# Substitutions in a minibinder against an archaeal L7Ae-family protein

Target sequence: MEEKAKERLTEKIKKNEVVIGLNETVKAAKAGKIDTVVYANNLTDEIIRKLSALPVDKVEYEKDSEALSILCGKSFKVAVVGFKK

Starting binder sequence: SSRQERIDNAADFILKQDGSLPSVRPFVIKSARIAKKKGPPAIEEIVKYYKNEAGEEAAEAFRELVDLA

The target is a ribosomal L7Ae/L30e/S12e/Gadd45 family protein from Candidatus Parvarchaeota, and the binder is a 69-residue minibinder. The site spans a helical stretch of the target (D45, I48, R49, L51, S52, A53), neighbouring strand residues (Y39, D57 to E60) and loop residues such as N41 and L43. It combines a hydrophobic patch with side chains of both charges.

In the starting design, binder helix 2 presents S23, V24, F27, K30, S31, I34 and K38 to this surface. Helix 3 adds E45 and Y49, and a loop contributes L21. All structures and changes in binding described here are predictions, and none has been measured. Each trial modifies the best design so far, called the template.

## Trial 1: F27K

The F27K variant is predicted to perform worse against the target than the template. Binder F27 lies among target Y39, L43, I48, L51, S52 and K58, and with lysine there the binder has no reliable placement. The likely cost is trading an aromatic ring for a charge in largely hydrophobic surroundings. F27 stays.

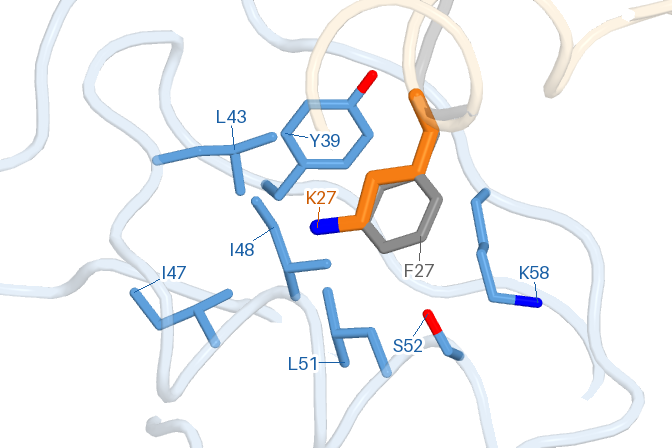
F27K laid onto the template's pose, with the old side chain gray, the new one orange and target residues, including Y39, L43 and I48, blue. These views use one predicted model apiece and draw its polar contacts as dashes; the text goes by what most predictions agree on, which may be fewer bonds.

## Trial 2: Y49F

With Y49F, the modelled complex seems just as tightly bound. Binder Y49 rests against target S52 and A53 and donates a hydrogen bond to the S52 backbone. Phenylalanine lacks the hydroxyl for that bond. The binder shifts, F49 meets target F76, and binder F27 leaves target S52. A similar outcome can therefore conceal a changed interface. The template keeps Y49.

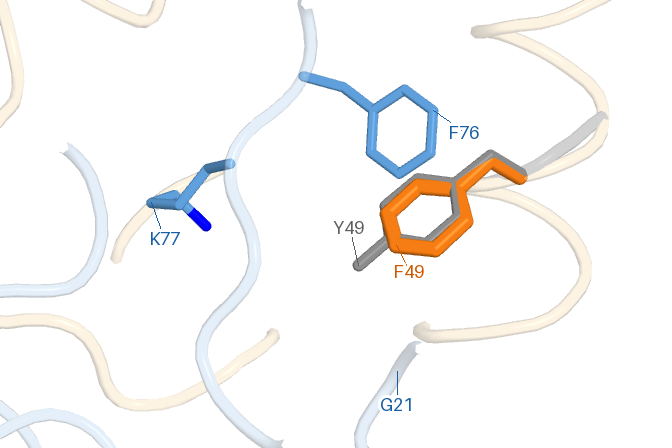
Y49F near target G21, F76 and K77, with the old binder laid onto the new pose.

## Trial 3: F27S/K30F

The predicted outcome of F27S/K30F is a loss of affinity. Serine removes the ring at binder position 27. Phenylalanine at 30 cannot reproduce the lysine's salt bridge to target E60 or its hydrogen bond to the target N41 backbone. No dependable pose emerges, and either substitution could be responsible. Neither is kept.

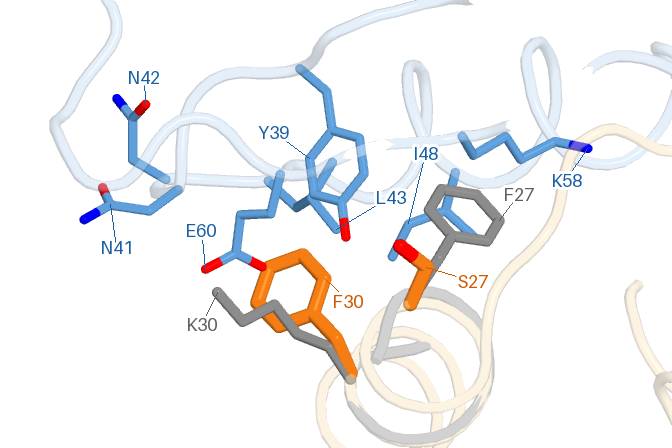
F27S/K30F laid onto the template's pose, near target Y39, N41, L43, I48 and E60.

## Trial 4: F27M

Computed affinity is lower for F27M than for the template, and the binder's position becomes uncertain. Methionine is hydrophobic, so an unwelcome charge cannot explain every loss at this position. The patch around target L43 and I48 probably prefers a broad, rigid ring to a flexible chain. F27 remains.

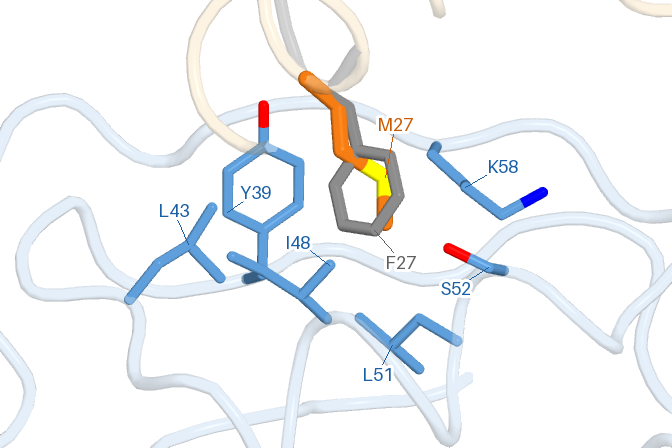
F27M laid onto the template's pose, among target Y39, L43, I48 and L51.

## Trial 5: V24D

Once V24D is made, the binder is expected to grip about as tightly as the template. Binder V24 leans on target K58, so an aspartate might seem set to form a salt bridge. Instead the binder adopts a different pose, where D24 hydrogen-bonds to target N42 and touches target K77. The tie thus says little about aspartate in the original arrangement. V24 is retained.

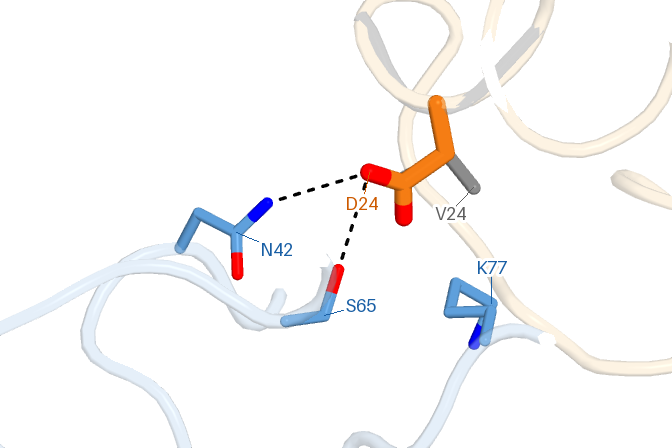
V24D near target N42, S65 and K77, with the old binder laid onto the new pose.

## Trial 6: E45K

The E45K variant is predicted to perform on par with the template. Binder E45 forms a salt bridge with target R49, and lysine replaces that attraction with neighbouring positive charges. This would ordinarily carry a penalty, and the contacts do not explain its absence. E45 stays.

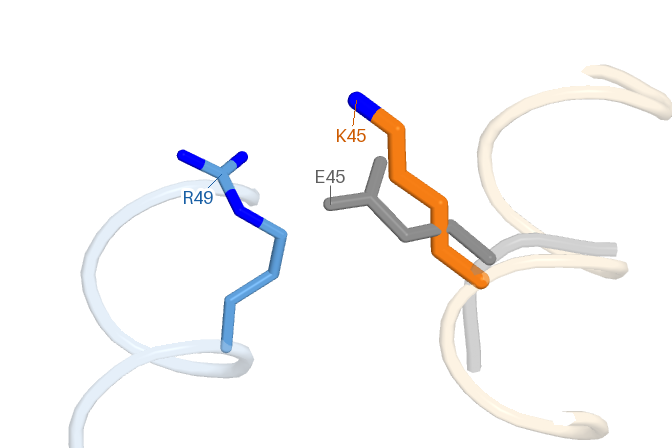
E45K beside target R49.

## Trial 7: L21R

With L21R, the complex seems as tightly bound as before in the prediction. Leucine and arginine both lie against target D57 from the binder's loop, and no salt bridge appears despite the opposite charges. Position 21 apparently need not be hydrophobic. The template is unchanged.

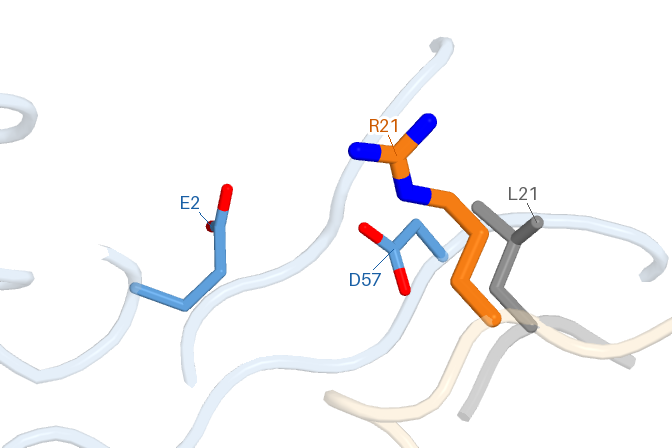
L21R with target E2 and D57.

## Trial 8: L21H

For L21H, the prediction is a loss of affinity. The variant cannot be placed with confidence, so the fate of the contact with target D57 is unknown. Leucine and arginine both offer aliphatic carbons, and histidine's stiff, polar ring may fit less well. The substitution is dropped.

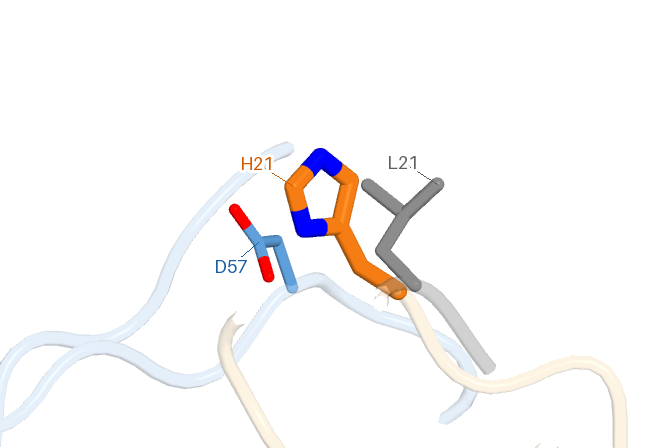
L21H laid onto the template's pose, beside target D57.

## Trial 9: S23Q/F27R/I34V

S23Q/F27R/I34V has lower computed affinity than the template. Binder S23 normally hydrogen-bonds to target D57, while binder I34 covers target L43 and I48. The variant lengthens the first, shortens the second and puts a charge at 27, leaving no trustworthy pose. Earlier trials make F27R a suspect, but this one cannot separate the effects. All three are discarded.

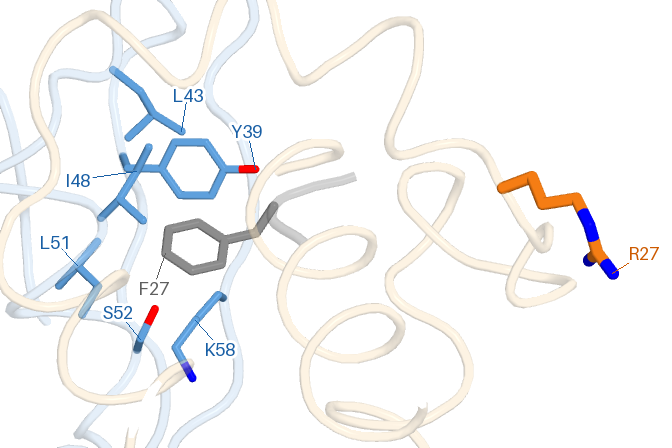
F27R laid onto the template's pose, among target Y39, L43, I48 and K58.

## Trial 10: S31L

With S31L in place, the binder is expected to hold the target more loosely. Binder S31 sits against target I48, which might look like a good partner for leucine. Yet the variant finds no convincing placement, perhaps because the helices approach too closely for a larger side chain. S31 stays.

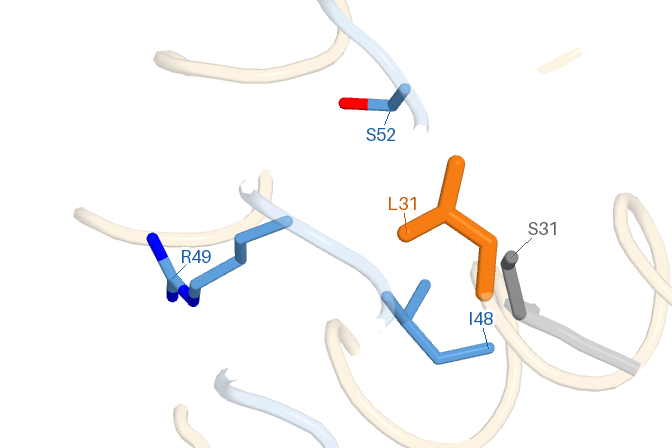
S31L near target I48, R49 and S52.

## Trial 11: S31R

The S31R variant is predicted to bind less well than the template, again without a reliable pose. Arginine and leucine differ chemically, but both are much larger than serine. Limited room beside target I48 is the simplest inference covering both, and serine is kept.

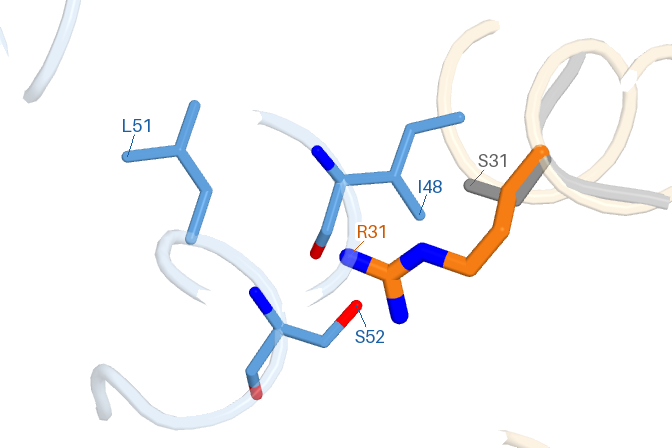
S31R laid onto the template's pose, near target I48, L51 and S52.

## Trial 12: Y49L

With Y49L, the modelled complex seems far more tightly bound. Binder position 49 gives up its contacts with target S52 and A53, including the hydrogen bond, and settles against target R49. Binder I46 also comes to rest on target I48. The smaller side chain may let helix 3 seat better, outweighing the lost bond. This variant becomes the template.

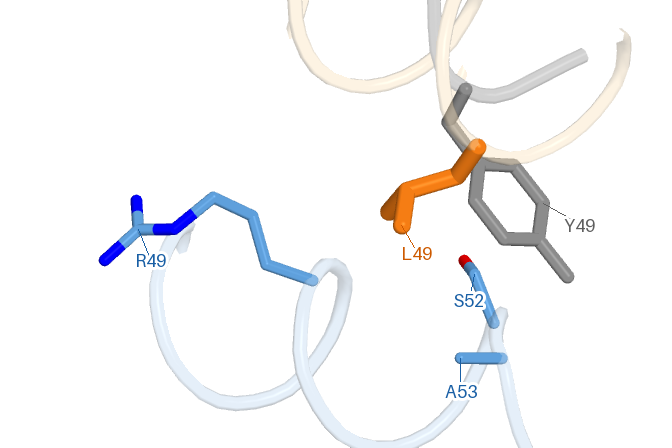
Y49L with target R49, S52 and A53.

## Trial 13: L21K/E53R

The predicted outcome of L21K/E53R is a gain of affinity. Binder K21 keeps the contact with target D57. Binder E53 only grazed target A53, whereas R53 hydrogen-bonds to the target S52 backbone, plausibly because arginine is long and can donate to a carbonyl.

Elsewhere, binder I34 gains target D45, binder L49 moves from target R49 to S52, and binder I46 loses its packing against target I48. Neither substitution can be credited alone, and both are carried forward.

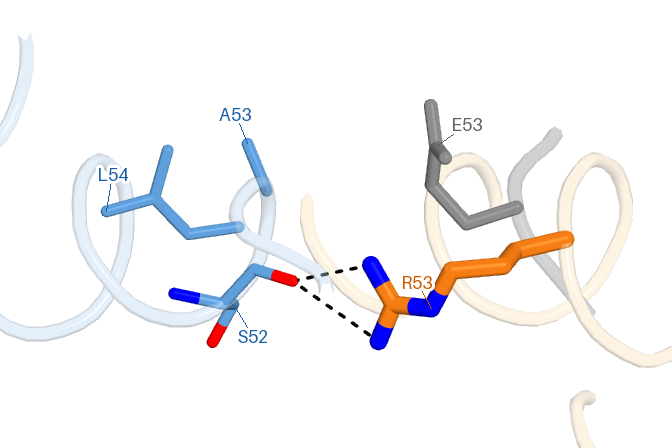
E53R with target S52, A53 and L54.

## Trial 14: I46L

Computed affinity is higher for I46L than for the template. Binder I46 now hardly reaches target I48, and leucine, which branches farther from the backbone, restores that packing. Binder R53 gains a hydrogen bond to the target L54 backbone but nears the like charge of target K58, while binder L49 loses target S52. The gains apparently outweigh the costs, and L46 enters the template.

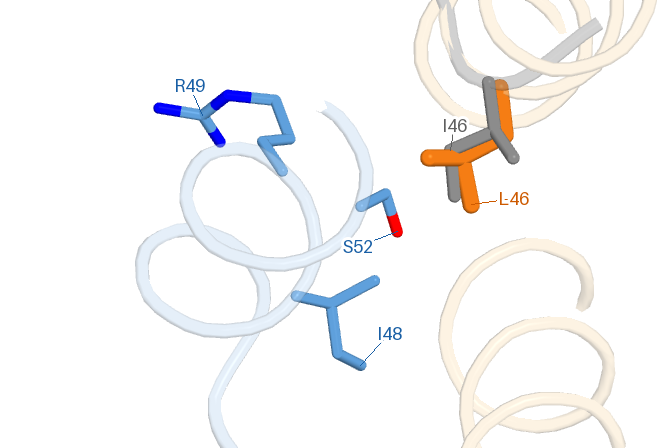
I46L with target I48, R49 and S52.

## Trial 15: P26G/L46I/L49Y

Once P26G/L46I/L49Y is made, the binder is expected to grip more tightly than the template. Two substitutions restore starting residues. Binder I46 now reaches target R49 and S52 as well as I48, and binder Y49 covers target S52 as well as A53. Binder G26, like the proline, only brushes target Y39. Binder R53 leaves target K58 and loses its bond to target L54, and binder K30 loses its bond to target N41.

Removing proline may let helix 2 adjust, but no variant isolates that effect. The best residues at 46 and 49 may also depend on their neighbours. All three substitutions are adopted.

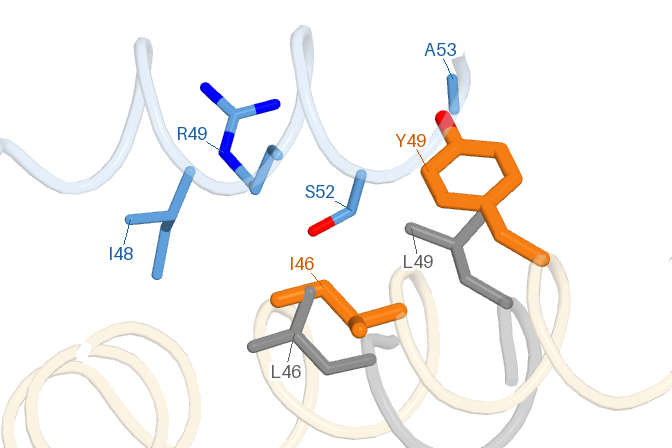
L46I/L49Y with target I48, R49, S52 and A53.

## Trial 16: Y49F

The Y49F variant is predicted to match the template against the target. This time phenylalanine stays on target S52 and A53, just as tyrosine does. The hydroxyl makes no hydrogen bond to the target in this template, which may be why removing it matters little. Y49 is retained.

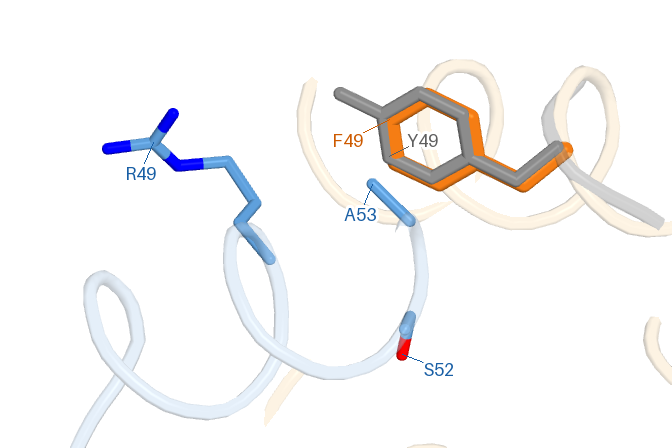
Y49F with target R49, S52 and A53.

## Trial 17: E45A

With E45A, the modelled complex seems far more loosely bound. Alanine loses the salt bridge and nearly all contact with target R49, although binder K30 regains its bond to the target N41 backbone.

Charge alone is a doubtful explanation, because E45K was tolerated. A long side chain may be what matters, or this template may rely on the salt bridge more than the starting design does. E45 stays.

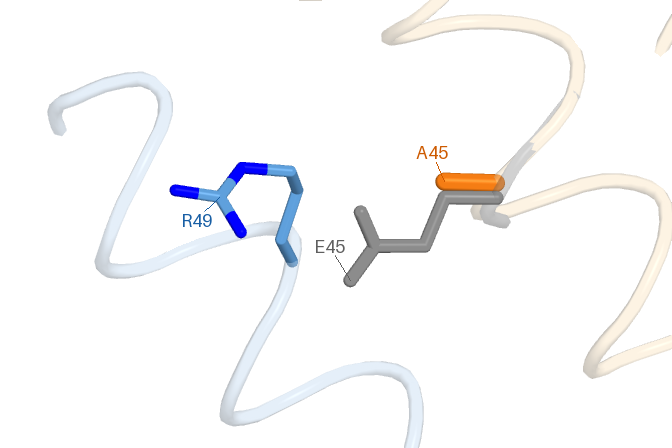
E45A beside target R49.

## The resulting design: L21K/P26G/E53R

The best design overall comes from trial 15: SSRQERIDNAADFILKQDGSKPSVRGFVIKSARIAKKKGPPAIEEIVKYYKNRAGEEAAEAFRELVDLA

It is predicted to bind far better than the start, with a confidently modelled interface. It differs only by L21K/P26G/E53R, since Y49L and I46L, each favorable when introduced, are both reversed.

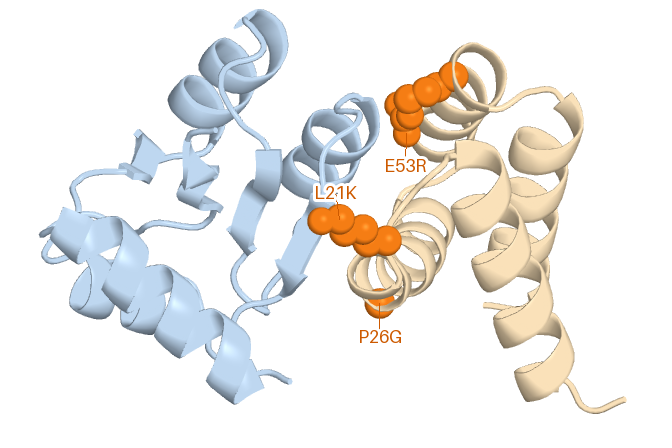
The whole final complex, with the target pale blue, the binder pale orange and the side chains changed by L21K/P26G/E53R as orange spheres.

## What this target wants from a binder

On binder helix 2, the predictions favor phenylalanine at 27 against the hydrophobic patch of target Y39, L43, I48 and L51, with a small residue at 31 beside target I48. The best design also keeps binder I34 on that patch, S23 bonded to target D57 and K30 paired with target E60, though none of these is tested alone.

On helix 3, they favor glutamate at 45 facing target R49 and a branched hydrophobic residue at 46 against target I48. Binder position 49 accepts leucine, tyrosine or phenylalanine, depending on context. Arginine at 53, reaching the target S52 backbone, is favored together with lysine at 21 beside target D57. Glycine at 26 is likewise supported only in combination.

The predictions argue against replacing the ring at binder position 27, adding bulk at 31, placing histidine at 21 or trimming 45 to alanine.